User: The target is the bacterial pilus assembly protein TadE.

Target sequence: MNGLVAVAFLGFLGRLHAAGVQVANTSQSAARAASLTASSSDALVAARDAVESSTLMPRCSGTPVTEMDWQPSSTGSWQGGSVTVTVRCTVDNQSLSGVWTPGSRTISASDTQPIDRYKR

Starting antibody Fv, with VH and VL each numbered sequentially: VH: QVQLVESGPALVKPTQTLTLTCSFSGFSLSDRDIGVSWIRQPPGKALEWLALIYYNDDETYSSSLKTRLTISKDTSKSQVVLTMTNMDPVDTATYYCARNLDFGYFFLIAFDLWGRGTLVTVSS VL: QPVLTQPPSASGTPGQRVTISCSGSSSKTKFSLVSWYQQVPGTAPKLLIYGNDGRPSGVPDRFSGSKSATSASLAISGLQSEDEADYYCAAAVSSDDYEGVFGGGTKLTVL

In silico complex, binder last:
Amino acid sequence: MNGLVAVAFLGFLGRLHAAGVQVANTSQSAARAASLTASSSDALVAARDAVESSTLMPRCSGTPVTEMDWQPSSTGSWQGGSVTVTVRCTVDNQSLSGVWTPGSRTISASDTQPIDRYKR
Amino acid sequence: QVQLVESGPALVKPTQTLTLTCSFSGFSLSDRDIGVSWIRQPPGKALEWLALIYYNDDETYSSSLKTRLTISKDTSKSQVVLTMTNMDPVDTATYYCARNLDFGYFFLIAFDLWGRGTLVTVSS
Amino acid sequence: QPVLTQPPSASGTPGQRVTISCSGSSSKTKFSLVSWYQQVPGTAPKLLIYGNDGRPSGVPDRFSGSKSATSASLAISGLQSEDEADYYCAAAVSSDDYEGVFGGGTKLTVL
Repeated sequence: MNGLVAVAFLGFLGRLHAAGVQVANTSQSAARAASLTASSSDALVAARDAVESSTLMPRCSGTPVTEMDWQPSSTGSWQGGSVTVTVRCTVDNQSLSGVWTPGSRTISASDTQPIDRYKR
Repeated sequence: QVQLVESGPALVKPTQTLTLTCSFSGFSLSDRDIGVSWIRQPPGKALEWLALIYYNDDETYSSSLKTRLTISKDTSKSQVVLTMTNMDPVDTATYYCARNLDFGYFFLIAFDLWGRGTLVTVSS
Repeated sequence: QPVLTQPPSASGTPGQRVTISCSGSSSKTKFSLVSWYQQVPGTAPKLLIYGNDGRPSGVPDRFSGSKSATSASLAISGLQSEDEADYYCAAAVSSDDYEGVFGGGTKLTVL
């Protein structure tokens, strides 16, 4: 009994870490894809496609929730803008531990990428 | 070909419950990136968002009206239904249903297709 | 007051450029993706701009949208008499819960 609990706990920690890396990689891929587009509306499509094609999709117990914040450079400024994508994925604790475990947890990550100063 | 049509018009007495049906064609609520919303406009006043239901059954409601509102869908009938309880004369308005393009996993408000609207009058 | 604030009116003469602003009413109101609607009196609203700057098929290119950190703007260049209408911004806002909101509307008069 104690050995089974210890193995389940170590499995939980390992899978929690792996899920965190997947969410972070997904947010980075989406923000990178968005940063390569010319406009906010094109950035939405690029970010959606990156999330949809990610390995994160089958791991979430529901649809991952995303936010995008597109901040272009201001008019007349030589400073570049940025885009930030935040991804939130809810996973059941049972899927993390490998044994019956009640509850769920939300794992989120954000990534910010620069936008070229020529984009508006 | 692609359209939404609200039921009505309706005359409702104060305290009664309003039920509005949005019938749509040319798209499905089982399609990803689609939602249907209800918006109202009192005569001579601004648009007011009421509720939204997504393809994945997520629902959102105006925080000021959420205790009075219920939104539901019947994908097989291509219908979305709004129920609003305890109607009052201030609820007299044109009620619209509209399609929202969700862009998948983002909270985006983009009502790209609107019904013609239906007048709801609340008077005794 | 409204979560999204617009000027109640705007005006211009044919050929001019007019801008209409949309801003959050408090520093806690976060919105990042704005859409704009035109409503001719007696008709349903029509989508002009989505995702801050996207223009649907069939909307003339003299309509444009932009957003800074705290406000959004609709610009109408080459103003025409048929542009006389009410204009609304809308967004999902995240102050307490995510919900859709409209601005109070701007009545555009073409002189």

Advisor: The structures and binding effects here are predictions rather than measurements, and they may be mistaken.

User: Where does VL S32T land relative to the starting design?

Advisor: On par in predicted binding, so the starting design remains the current lead. In CDR-L1, serine rests against target D69 and hydrogen-bonds to the backbone of target M68. Threonine keeps the D69 contact and loses the bond, at no apparent net cost.

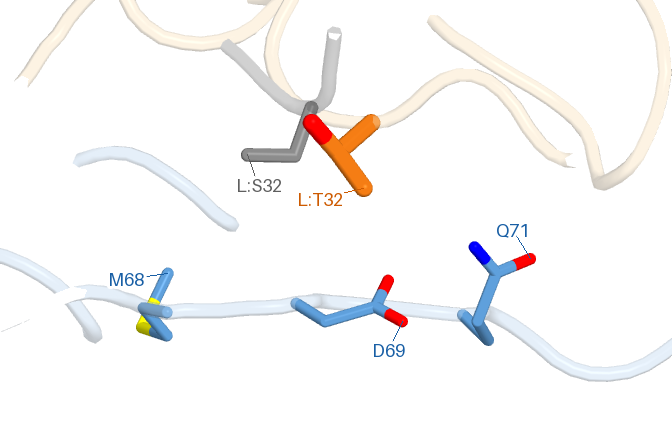
VL S32T near target M68, D69 and Q71, with the old side chain gray, the new one orange and target residues blue. Dashes in these pictures mark polar contacts in a single prediction; the text goes by what most predictions agree on, which may be fewer bonds.

User: Would swapping the current lead for the VH F106I variant improve binding?

Advisor: Yes, an improvement is predicted, and it becomes the current lead. The CDR-H3 phenylalanine lies against target L44, A47, R48 and T66 through M68, whereas isoleucine touches V65. The backbone pairing with target T66 passes from VH Y105 to VH G104. The smaller, branched side chain may let the loop settle more favorably.

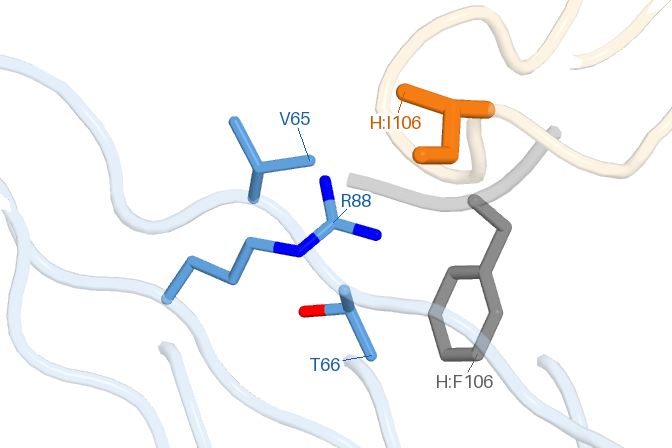
VH F106I near target V65, T66 and R88, with the old binder overlaid on the new pose.

User: Is the VL G54S variant a poorer binder than the current lead?

Advisor: Yes, it is predicted to be far poorer and is set aside. This CDR-L2 glycine only grazes target S41, and the variant cannot be placed reliably, so contacts do not explain the loss. The loop may need a backbone shape that glycine adopts more easily.

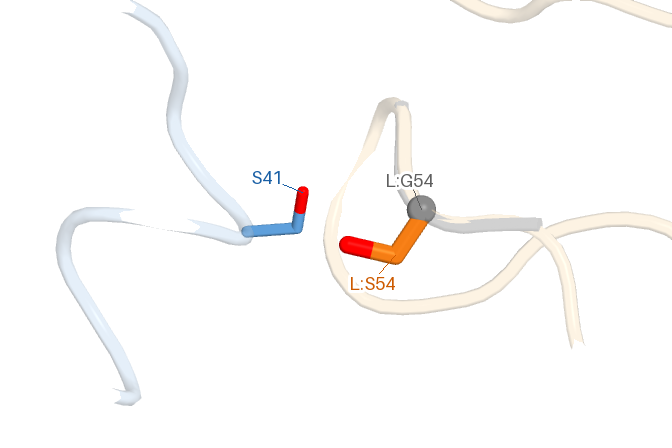
VL G54S near target S41, with the variant overlaid on the earlier pose.

User: Do VH R32Q, VL Y50Q and VL G51L together leave affinity intact?

Advisor: No, predicted affinity drops sharply, and the current lead stays. There, VH R32 forms a salt bridge with target E52, touches T63 and sits near the like-charged R48. VL Y50 brushes target S41, and the VL G51 backbone hydrogen-bonds to target S40. The variant has no dependable pose. Lost charge pairing or crowding by leucine could contribute, but neither is isolated.

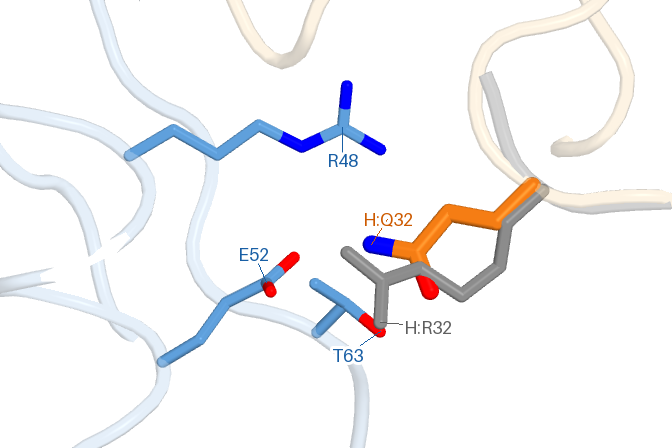
VH R32Q near target R48, E52 and T63, with the variant overlaid on the earlier pose.

User: In which direction do VL D53W and VL Y98F push binding?

Advisor: Steeply downward in the prediction, so neither is kept. VL D53 hydrogen-bonds to the backbone of target S40 and S41 and to the S41 side chain, while VL Y98 touches and hydrogen-bonds to target E67. The variant's placement is uncertain, but tryptophan lacks the carboxylate and phenylalanine the hydroxyl, so either could break these polar links.

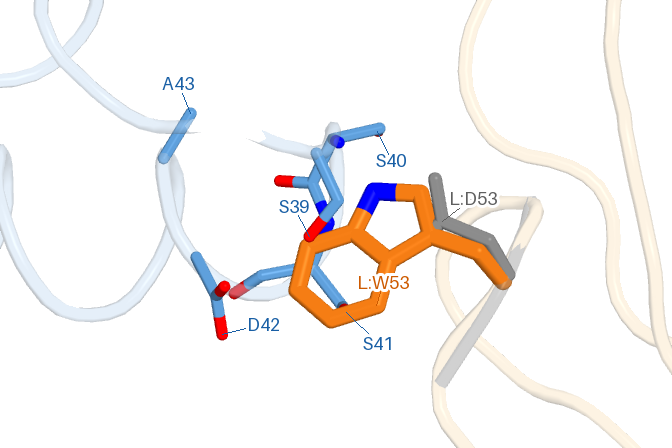
VL D53W near target S39 through A43, with the variant overlaid on the earlier pose.

User: Is VL Y50L bad news for binding?

Advisor: Yes, very bad news for predicted binding, and it is dropped. This framework tyrosine only skims target S41, yet with leucine no convincing pose emerges. Direct contact explains little, though the ring may support the neighboring loops.

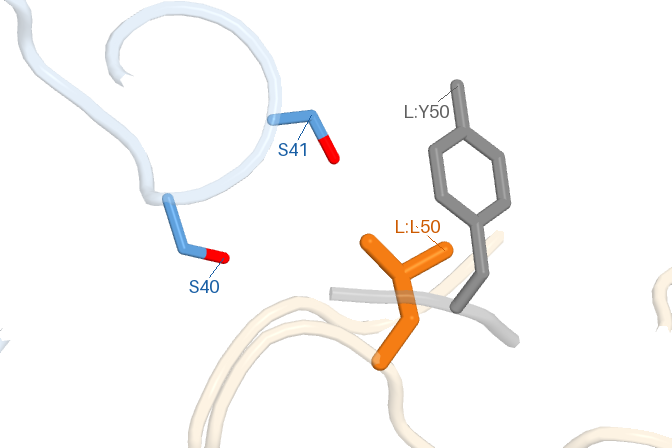
VL Y50L near target S40 and S41.

User: Where does VL S32A land relative to the current lead?

Advisor: Below it in predicted binding, so serine stays. In the current lead, that serine touches and hydrogen-bonds to target D69 and also bonds to the backbone of target W70. Alanine has no hydroxyl, which plausibly explains the decline, although there is no reliable pose to check.

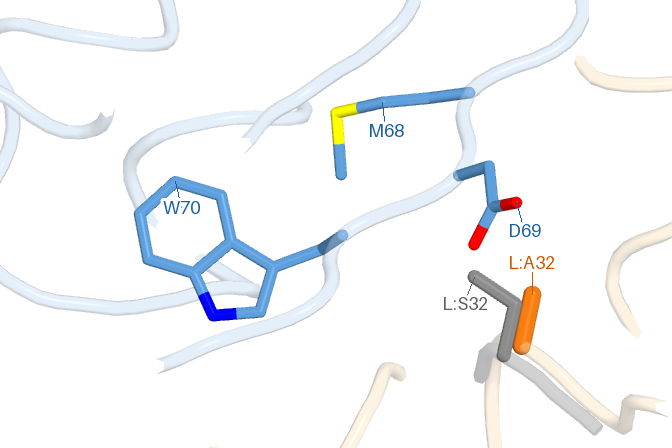
VL S32A near target M68, D69 and W70.

User: Would adopting VH F107V improve on the current lead?

Advisor: Yes, computed binding improves, and the substitution is carried forward. Phenylalanine leans on target E67, whereas valine pairs its backbone with that of target T66, taking over from VH G104. VH Y105 shifts its packing from target L44 and T66 to V51, M57 and T63. Valine favors an extended backbone, which may suit pairing beside the target's strand.

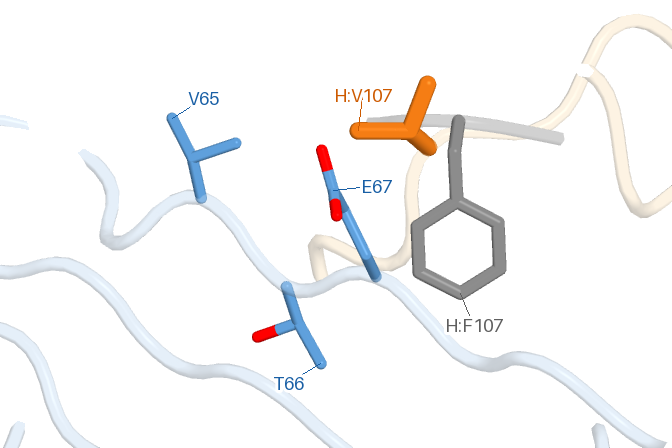
VH F107V near target V65, T66 and E67, with the old binder overlaid on the new pose.

User: On this background, does VL S32T make a poorer binder?

Advisor: No, it is predicted to be a better binder and becomes the current lead. Serine and threonine both touch target D69 and hydrogen-bond to the M68 backbone here, and VH Y105 gains contact with target R48. Threonine loses the M68 bond in the first step but keeps it now, suggesting that its value depends on the CDR-H3 substitutions.

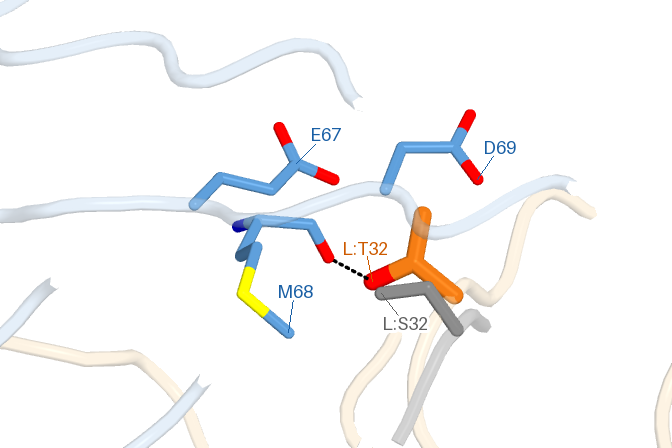
VL S32T near target E67, M68 and D69.

User: Does VH L108P leave affinity intact?

Advisor: No, modelled affinity falls a long way, and proline is rejected. The CDR-H3 leucine makes hydrophobic contact with L44 on a target helix. The variant has no trustworthy placement. Proline restricts the backbone and removes its amide hydrogen, so it may distort the loop.

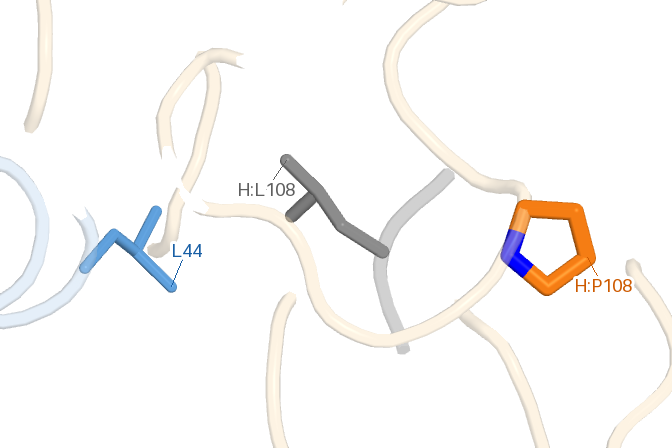
VH L108P near target L44, with the variant overlaid on the earlier pose.

User: Which way do VH F103E, VL D53L and VL G54S push binding?

Advisor: Far downward, as predicted, leaving the current lead unchanged. VH F103 lies against target L44, V45 and R48, a partly hydrophobic patch where glutamate may fit poorly. Leucine cannot reproduce the side-chain hydrogen bonds of VL D53 to target S40 and S41. However, the pose is unresolved and VL G54S is very damaging alone, so this step says little about the other two.

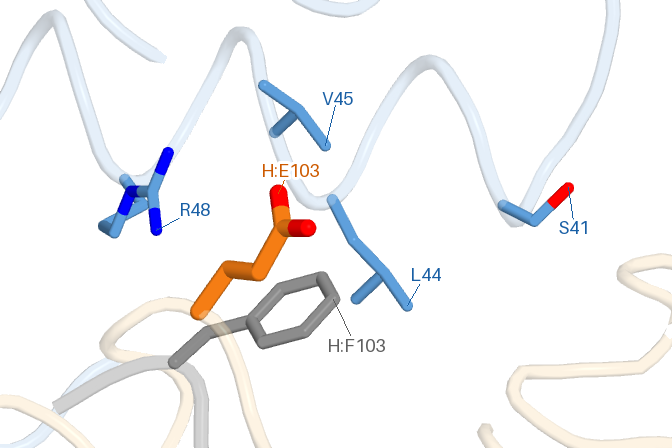
VH F103E near target L44, V45 and R48, with the variant overlaid on the earlier pose.

User: Is combining VH D58G, VH L108V and VL S95T bad news for binding?

Advisor: No, it is good news for predicted binding, and all three are kept. VH D58 has no stable target contact, while glycine there just reaches target T63. Valine preserves leucine's contact with target L44, and VL T95 loses serine's backbone hydrogen bond to target R88. VH V107 gains target V65, while VH F103 leaves target V45 and VH Y105 leaves target R48 and T63. These contacts do not clearly explain the gain, and no single substitution can take credit.

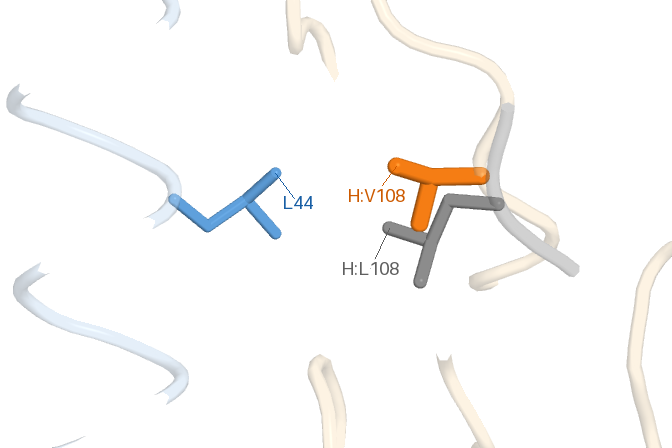
VH L108V near target L44.

User: Where does VH D33S land against the current lead?

Advisor: About level in predicted binding, so aspartate stays. This CDR-H1 residue sits near target E52, another negative charge, while serine makes only glancing contact there. Removing the charge brings no clear benefit, suggesting that any repulsion is mild.

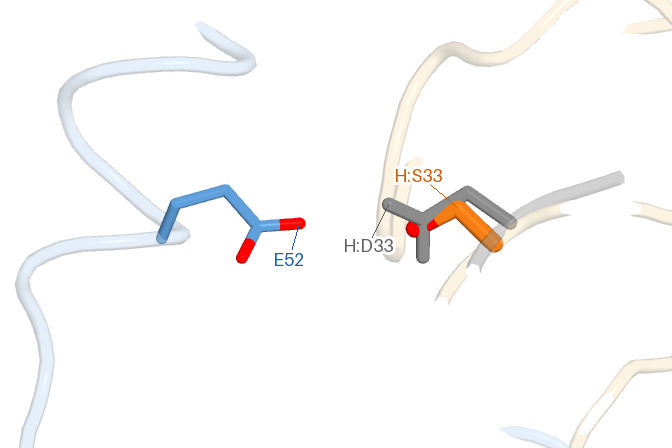
VH D33S near target E52.

User: Would taking VH R32M and VH Y55W together improve binding?

Advisor: Yes, an improvement is expected, and both join the current lead. VH R32 no longer holds a stable target contact, and methionine makes none either. In CDR-H2, tryptophan rests on target P64, where tyrosine has no lasting contact. A broad aromatic ring against proline is a plausible source of the gain, though the substitutions are not tested separately.

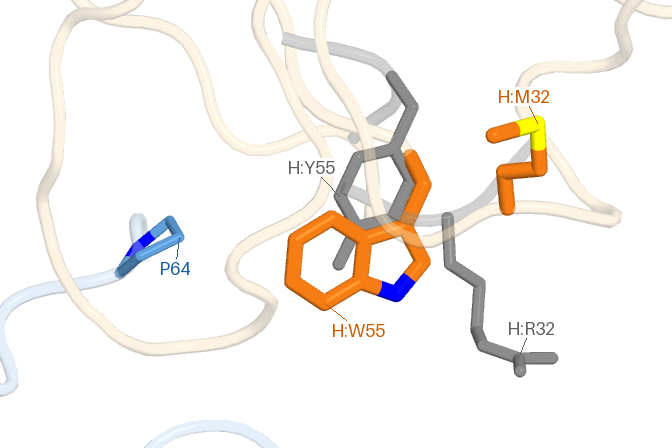
VH Y55W and VH R32M, shown with target P64.

User: Is the variant with VH E59N and VL G51V a poorer binder?

Advisor: Yes, much poorer by prediction, and it is discarded. Glutamate and asparagine at VH 59 both just brush target T63. VL V51 keeps glycine's backbone hydrogen bond to target S40 and adds packing against S40, S41 and L44, while VL L33 loses target L44. Valine may crowd this helix, although VH E59N could also contribute.

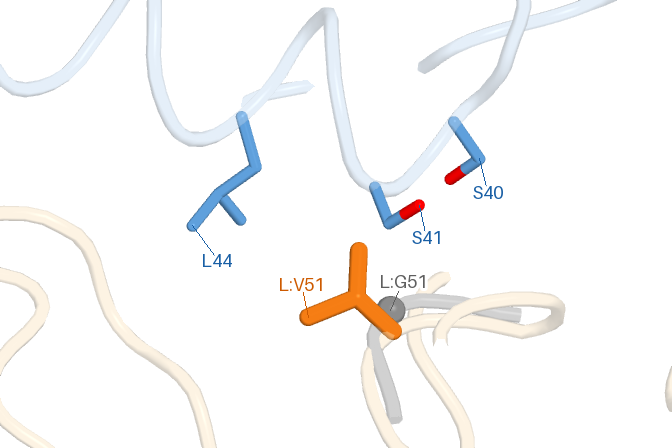
VL G51V near target S40, S41 and L44.

User: Which design comes out best, and what does this target want?

Advisor: The best design carries VH R32M, Y55W, D58G, F106I, F107V and L108V with VL S32T and S95T. It is predicted to bind far better than the start, with a confidently modelled interface.

Its sequence: VH: QVQLVESGPALVKPTQTLTLTCSFSGFSLSDMDIGVSWIRQPPGKALEWLALIYWNDGETYSSSLKTRLTISKDTSKSQVVLTMTNMDPVDTATYYCARNLDFGYIVVIAFDLWGRGTLVTVSS VL: QPVLTQPPSASGTPGQRVTISCSGSSSKTKFTLVSWYQQVPGTAPKLLIYGNDGRPSGVPDRFSGSKSATSASLAISGLQSEDEADYYCAAAVSTDDYEGVFGGGTKLTVL

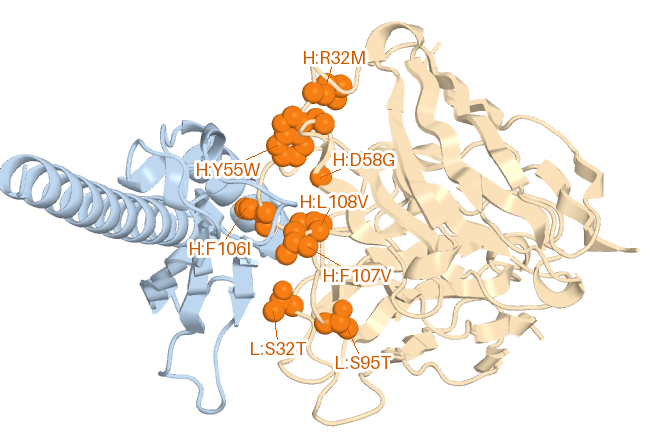
The final complex, with TadE pale blue, the binder pale orange and side chains that differ from the start as orange spheres.

The predictions favor a hydrophobic CDR-H3 with compact, branched residues at VH 106 to 108. VH I106 ends up against target L44, A47, R48 and T66, and VH F103, VH V108 and VL L33 also cover L44. VH Y105 meets target V51, E52 and M57, and both it and VH V107 pair with the backbone of target T66. Aromatic VH Y54 and W55 cover target P64.

Around this core, they favor hydrogen-bonding residues: VL N52 at target S40, VL D53 at target S40 and S41, VL T32 at the target M68 backbone, and VL Y98 at target E67 and R88.

They also favor keeping VL Y50 and G54, despite their modest contacts, and avoiding proline at VH 108 and alanine at VL 32. Larger residues at VL 51 and hydrophobic ones at VL 53 look unfavorable too, though that evidence comes only from combined substitutions.